The binder covers a surface of a fungal thioredoxin-dependent peroxiredoxin where hydrophobic side chains from strands and a helix lie between polar, partly charged borders. It is an 86-residue minibinder that meets this surface mainly through its first helix and fourth strand.

Target sequence: MLPKRSPRSEAGVVLFTYPKASTPGCTTQVCLFRDSYEPLTATGLAIHGLSADSTKANTTFKEKKELPYPLLCDPQRTLIGAIGLKKAPSGTQRGVFVVNKEGKILAAEPGGPAATVEVVKKLVEELSKGEAEGAKE

Starting binder: QESAVERLLRAVAIAAARLQERRARRRRRLPYGLRARIGAFTREPLIAPDGSRYVRYTLPPEVVAENSDEPLERMELVVEQDEAQQ

Predicted structure:
Amino acid sequence: MLPKRSPRSEAGVVLFTYPKASTPGCTTQVCLFRDSYEPLTATGLAIHGLSADSTKANTTFKEKKELPYPLLCDPQRTLIGAIGLKKAPSGTQRGVFVVNKEGKILAAEPGGPAATVEVVKKLVEELSKGEAEGAKE
Amino acid sequence: QESAVERLLRAVAIAAARLQERRARRRRRLPYGLRARIGAFTREPLIAPDGSRYVRYTLPPEVVAENSDEPLERMELVVEQDEAQQ
Repeated sequence: MLPKRSPRSEAGVVLFTYPKASTPGCTTQVCLFRDSYEPLTATGLAIHGLSADSTKANTTFKEKKELPYPLLCDPQRTLIGAIGLKKAPSGTQRGVFVVNKEGKILAAEPGGPAATVEVVKKLVEELSKGEAEGAKE
Repeated sequence: QESAVERLLRAVAIAAARLQERRARRRRRLPYGLRARIGAFTREPLIAPDGSRYVRYTLPPEVVAENSDEPLERMELVVEQDEAQQ
């Protein structure tokens, strides 16, 4: 027996990475995510920024740019490395990594500030379209 | 009951384990794959010199695939205490 109603869109997590808090490209990126926050989270995705900055640097960055989402600190880049966004020989590759609550990777890409936001926008469109198609059938 | 941050960290740990398995399979055959065991987080409250409060999460212990040459590593993440409690 099929479920009477499709579950609402998967609850999931967006991790976008940036090389260094409070620099120009990273500022562009966090502001683009902030400015699109409502549509990007409409399907239940939770947005988090991720960098190797100190807690002080990321807190200052979040407060100064009035970000509605957390900035996570990974000073040793162990999480950044595990998701494939560590630069050799050192540093953090700008990118975006999206997973659902079951740990399925929905997107994993390096990219520039705007490109990382566009990946999430497109994913939100696909998730919304999938729900509409299920209801049609 | 798991917080929103803990659910995030669990989902990311599962995804990271799957990336490690995929990488191991590309380098050599891994017929049954890695069985990642996702354990409990450890939490450590931190107080910065200016009095700000944070929580350090240590993600689940490393799991070594039977025939992988690259074990999963323990991951650490630090978040503001208010956000850790949401």

All structures and outcomes here are computed, and none has been measured.

## Round 1

L8Y, V12Y and A16Y replace binder helix residues touching target V13/H48, L15/L79 and A82, respectively, while Y54S removes a ring from target T55/T59. For this binder, the mutations are predicted to hinder binding. No reliable pose emerges, perhaps because three tyrosines crowd the helix face.

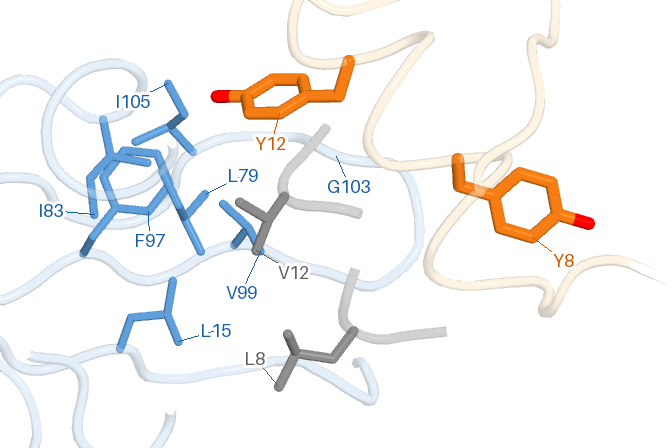
V12Y and L8Y laid onto the earlier pose, with old side chains gray, new ones orange and target residues, including L15 and L79, blue. The close-ups each come from a single predicted structure, whose polar contacts are dashed; only those that persist from model to model count as bonds in the text.

## Round 2

L8W, V12M and A15L enlarge residues resting on target V13/H48, L15/L79 and F97/I105. After these mutations, the binder is expected to bind more loosely. It cannot be placed with confidence, which suggests limited room beneath the helix.

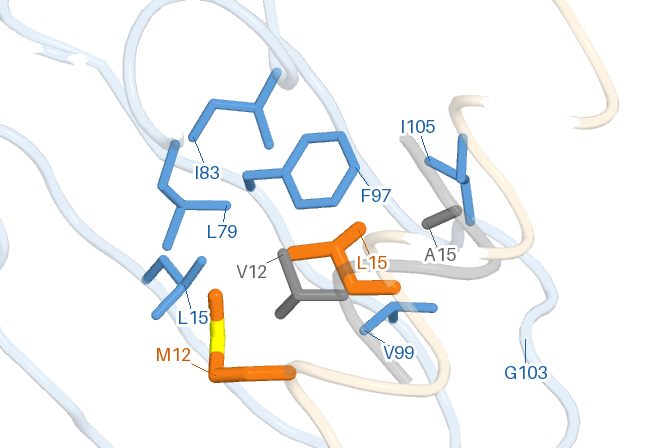
A15L and V12M with target L15, L79, F97 and I105.

## Round 3

A16G, M75E and L77F alter residues that together cover target L72, L79 and A82. Incorporating them is predicted to reduce affinity. The pose becomes uncertain; a helix-weakening glycine, a charge on a nonpolar patch or an oversized ring could each be responsible.

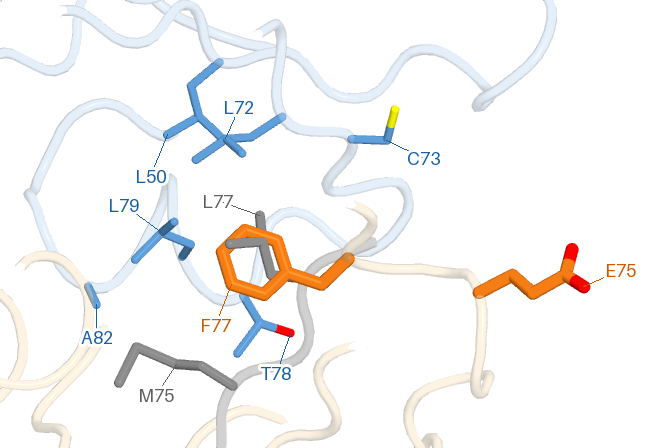
L77F and M75E with target L72, L79 and A82.

## Round 4

L8Q and L19E put polar groups where leucines meet target V13/H48 and I83/F97/I105. E83I removes a salt bridge to target K62, and L59F changes a residue without steady contact. So edited, the binder is expected to bind less strongly. No dependable pose remains, plausibly because hydrophobic packing and charge pairing both suffer.

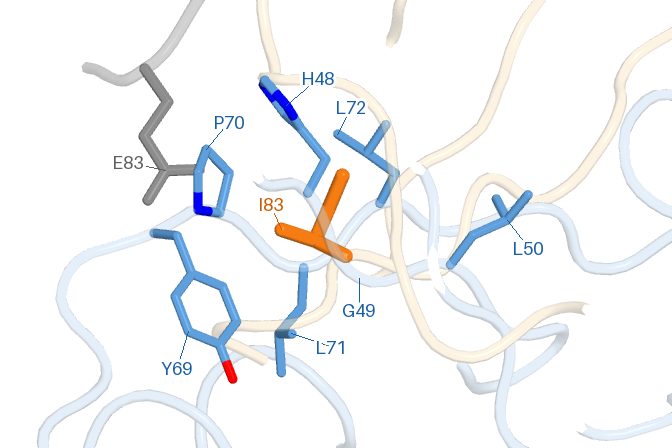
E83I laid onto the earlier pose, with target P70, L71 and L72.

## Round 5

V12A shrinks a contact with target L15/L79, L77K brings charge to target L72/L79, and E80R replaces a hydrogen-bond partner of target T59; L59F recurs. This variant is modelled to bind worse. Its placement is unresolved, possibly because target L79 loses nonpolar cover. The starting design remains the current lead.

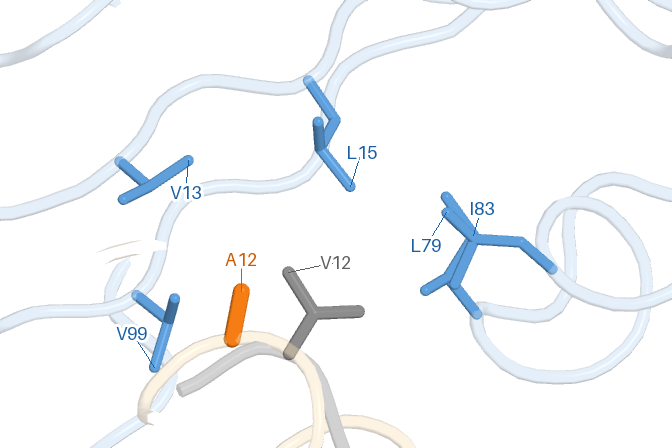
V12A with target L15, L79 and I83.

## Round 6

L8Y and A11W enlarge residues touching target V13/H48 and K101. S52R changes a noncontacting residue, and Y54F removes the hydroxyl from a residue meeting target T55/T59. For this binder, the set is predicted to help binding, and it becomes the current lead.

Binder Y8 adds target A46 to its contacts, while W11 spreads over target E10, G12, N100 and K101 and hydrogen-bonds to the K101 backbone. Binder R52 touches target T59 and forms a salt bridge with E63; binder F54 keeps target T55 but loses the T59 bond. Broad rings probably suit the edge of the patch, though no mutation can be credited alone.

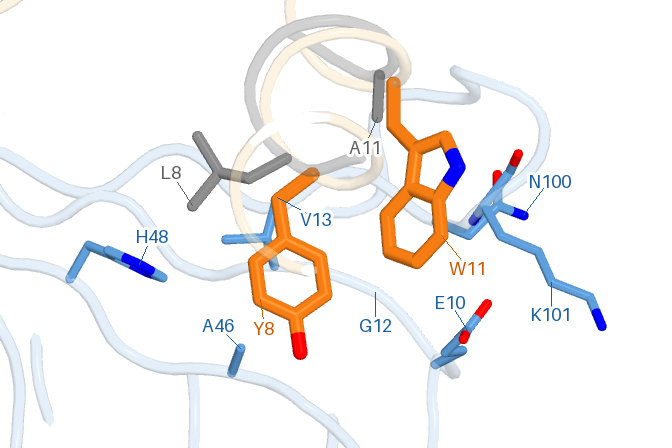
A11W and L8Y with target E10, A46, H48 and K101.

## Round 7

A40P and N67G alter loop residues without steady target contact, and M75R replaces a methionine lying on target L79/A82. After these mutations, the binder is expected to bind far more tightly, and all three join the current lead.

The pose shifts, and none of the new residues holds a steady contact. Binder R52 reaches target K56, binder V79 reaches target L79, and the backbone bond to target T78 passes from binder E76 to V78. The salt bridge to target E63 disappears, as does binder L19's contact with target F97. Altered loop geometry may reseat the strand, but the contacts do not explain so large a gain.

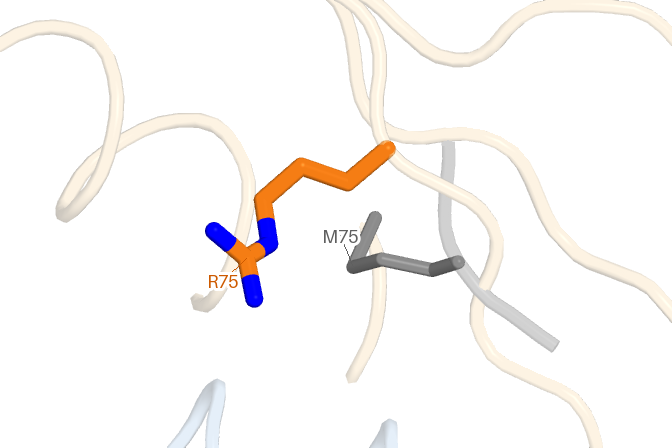
M75R, with the old binder laid onto the new pose.

## Round 8

L9Y replaces a leucine grazing target L72/L79, F54Q a ring on target T55, and V78Y a valine whose backbone bonds to target T78. Incorporating them is predicted to reduce affinity sharply. Binder Y9, Q54 and Y78 hydrogen-bond to target H48, T55 and C73, respectively, but binder V79, E80 and Q81 lose contacts. The shifted strand may cost more than the new bonds return.

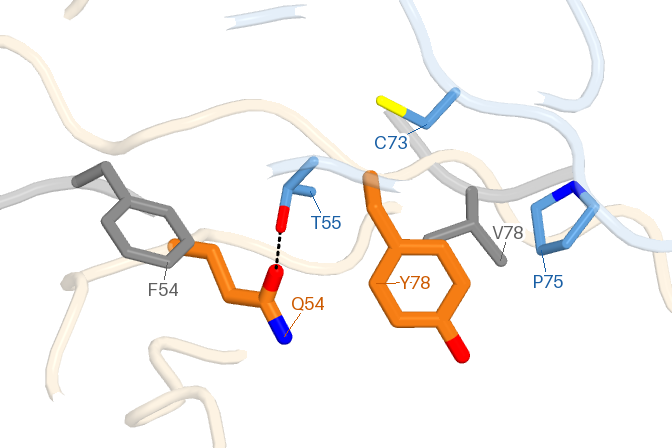
V78Y and F54Q with target T55, C73 and P75, the old binder laid onto the new pose.

## Round 9

I14K and R18Y change residues against the target's E102/G103 loop, while D82T and Q85N shorten hydrogen-bond partners of target T59. So edited, the binder is expected to bind much less strongly. In a shifted pose, binder K14 still touches target G103, Y18 trades its backbone bonds for packing against target I105, and binder T82 and N85 disengage. Lost hydrogen bonding is a plausible cause.

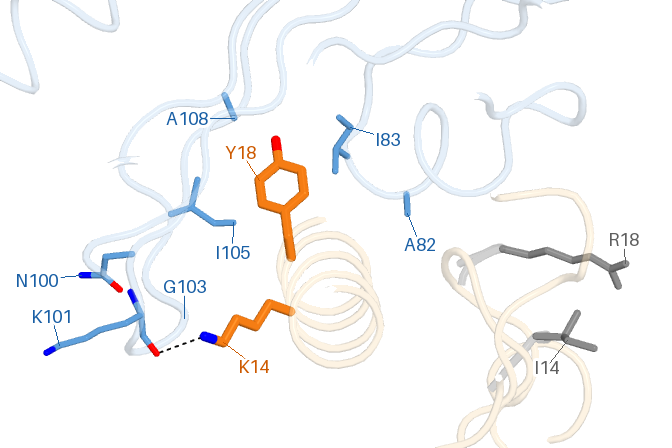
R18Y and I14K with target G103 and I105, the old binder laid onto the new pose.

## Round 10

V5S replaces a valine on target L72; E76I and A84I change residues that only brush target T78 and T59. This variant is modelled to bind far worse. Binder S5 bonds to target H48 and binder I76 covers target T78/L79/A82, but the pose moves, breaking binder V78's backbone bond and V79's contact with target L79. The added packing may displace the strand.

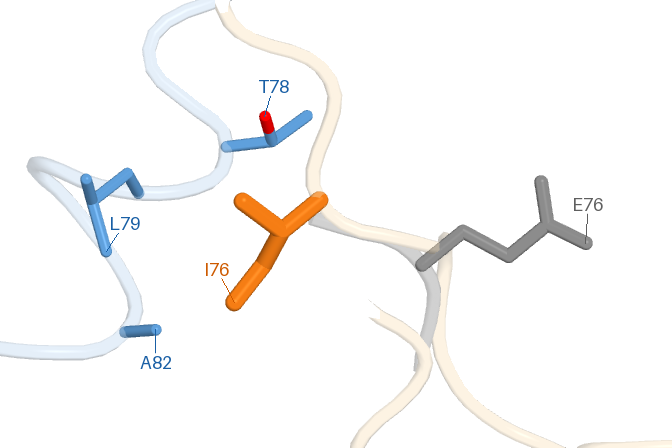
E76I with target T78, L79 and A82.

## Round 11

R7E reverses a charge paired with target E10, and R52N shortens a residue on target K56. E76A trims a glancing contact with target T78, and R23K changes a noncontacting residue. For this binder, the set is predicted to hinder binding severely. The salt bridge vanishes, binder W11 also leaves target E10, and binder N52 only grazes target T59. Repulsion between the glutamates probably contributes.

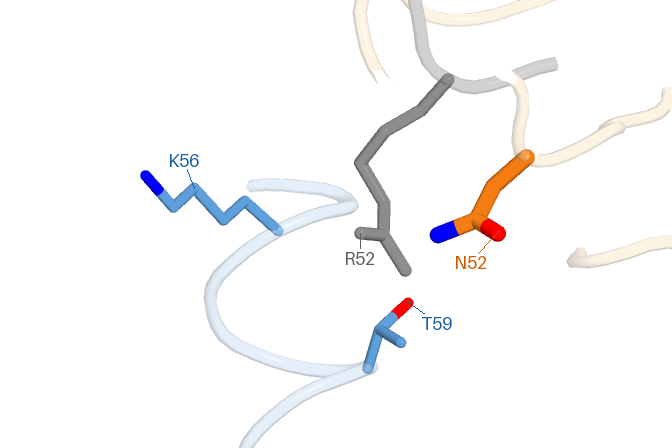
R52N with target K56 and T59.

## Round 12

W11F and R18L remove hydrogen-bond donors to the target's K101–G103 backbone; R52E and L77R change residues on target K56 and L79. After these mutations, the binder is expected to bind far more loosely. No credible pose is found, consistent with lost loop bonds and poorly placed charges.

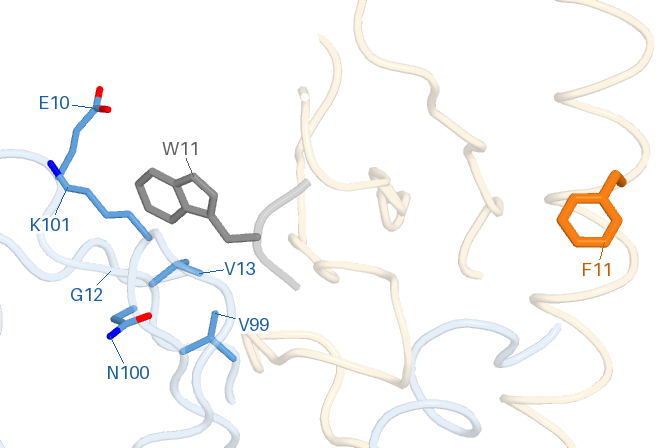
W11F laid onto the earlier pose, with target E10, G12 and K101.

## Round 13

R7N and R18Y replace the arginines holding target E10 and E102/G103, and E76K reverses a charge near target T78. Incorporating them is predicted to reduce affinity greatly. The pose shifts, none of the three keeps steady contact, and binder W11 loses its bond to target K101. The arginines may therefore help position the helix.

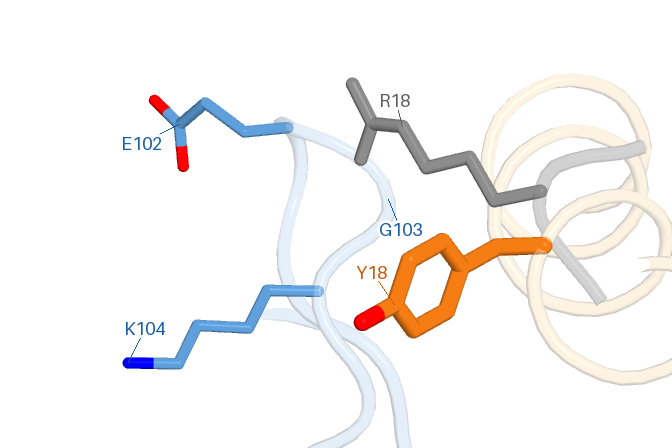
R18Y with target E102, G103 and K104.

## Round 14

Y8I and W11M remove the rings on target E10/V13/A46/H48 and E10/G12/K101. A16G trims a residue near target A82, and V79I enlarges one on target L72/L79. So edited, the binder is expected to bind less strongly. Binder I8 and M11 reach target L15 and V99, and binder I79 adds target D74, but the bond to target K101 and several neighbouring contacts go. Aliphatic packing seems only a partial substitute for the rings.

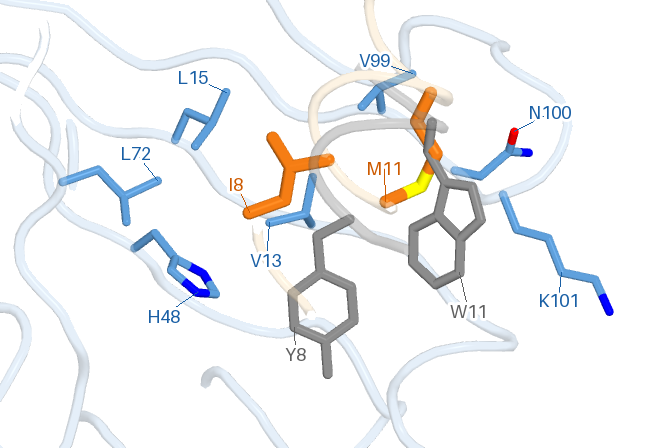
W11M and Y8I with target V13, L15, V99 and K101.

## Round 15

V12M and A15L enlarge residues facing target L15/L79 and F97/G103/I105. V78N and E80A alter residues whose backbones bond to target T78 and C73. This variant is modelled to bind far worse. As in round 2, which shares both helix mutations, the pose is uncertain, again suggesting crowding.

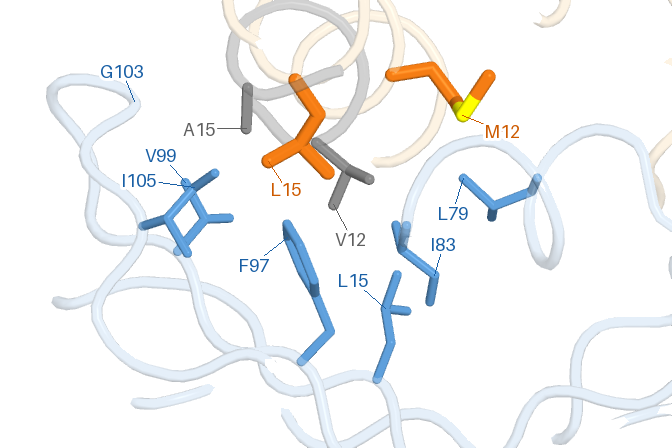
V12M and A15L with target L15, L79, F97 and I105.

## Round 16

Y8M removes the ring beside target V13/A46/H48, I14L reshapes a contact with target G103, and A84L enlarges a residue skimming target T59. For this binder, the set is predicted to hinder binding greatly. With no trustworthy pose, contacts cannot reveal the cause.

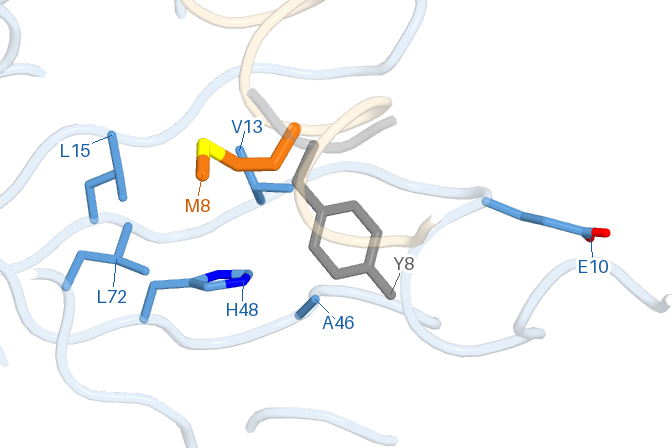
Y8M with target E10, V13, A46 and H48.

## Round 17

W11D and F54N remove rings from target E10/G12/K101 and T55, while A16M and V78Y add bulk near target A82 and T78. After these mutations, the binder is expected to bind much more loosely. Its position is undetermined; lost aromatic packing and an acid near target E10 may both contribute.

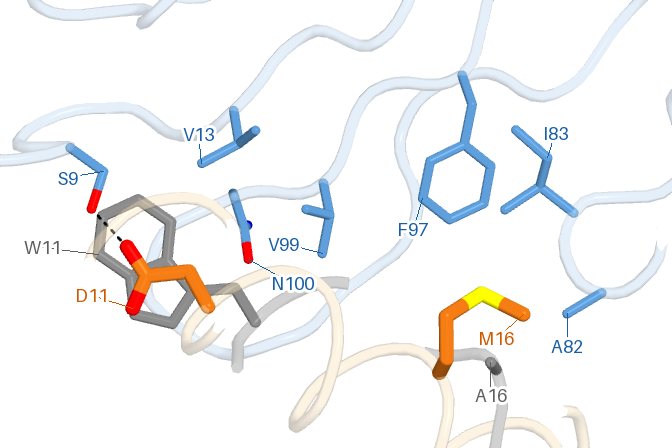
W11D and A16M with target V13, A82, I83 and N100.

## What the predictions favor

The best design arises in round 7 and is predicted to bind far better than the start, with a confidently modelled interface. It carries L8Y, A11W, A40P, S52R, Y54F, N67G and M75R.

Final binder: QESAVERYLRWVAIAAARLQERRARRRRRLPYGLRARIGPFTREPLIAPDGRRFVRYTLPPEVVAEGSDEPLERRELVVEQDEAQQ

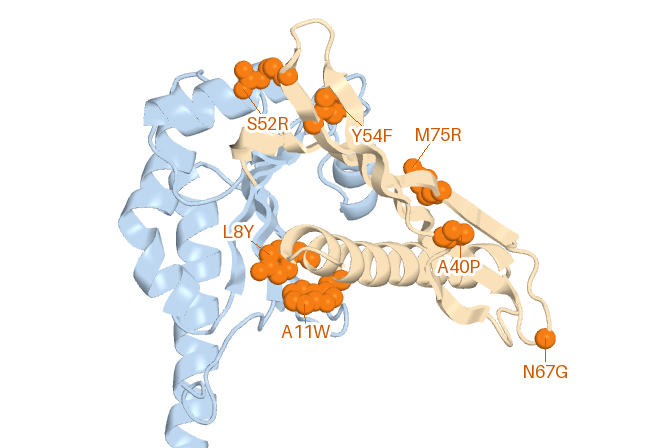
The final complex, with the target pale blue, the binder pale orange and side chains that differ from the start as orange spheres.

Because mutations always come in groups, preferences at single positions are inferences. On the binder helix, the predictions favor compact nonpolar V12 and A15 over target L15, L79, F97 and I105, flanked by hydrophobic L19 and aromatic Y8 and W11. They also favor arginines at binder positions 7 and 18, which engage target E10 and the E102/G103 backbone.

On the binder's fourth strand, they favor aliphatic L77 and V79 over the target's L72/L79 patch, with the binder backbone at 78 and 80 bonded to target T78 and C73. Polar binder residues D82 and Q85 hold target T59, and binder F54 rests on target T55. The predictions argue against added bulk at binder positions 12 and 15, shrinking 12, a charge or ring at 77, removing the arginines at 7 and 18, and gaining new contacts at the expense of the strand's existing ones.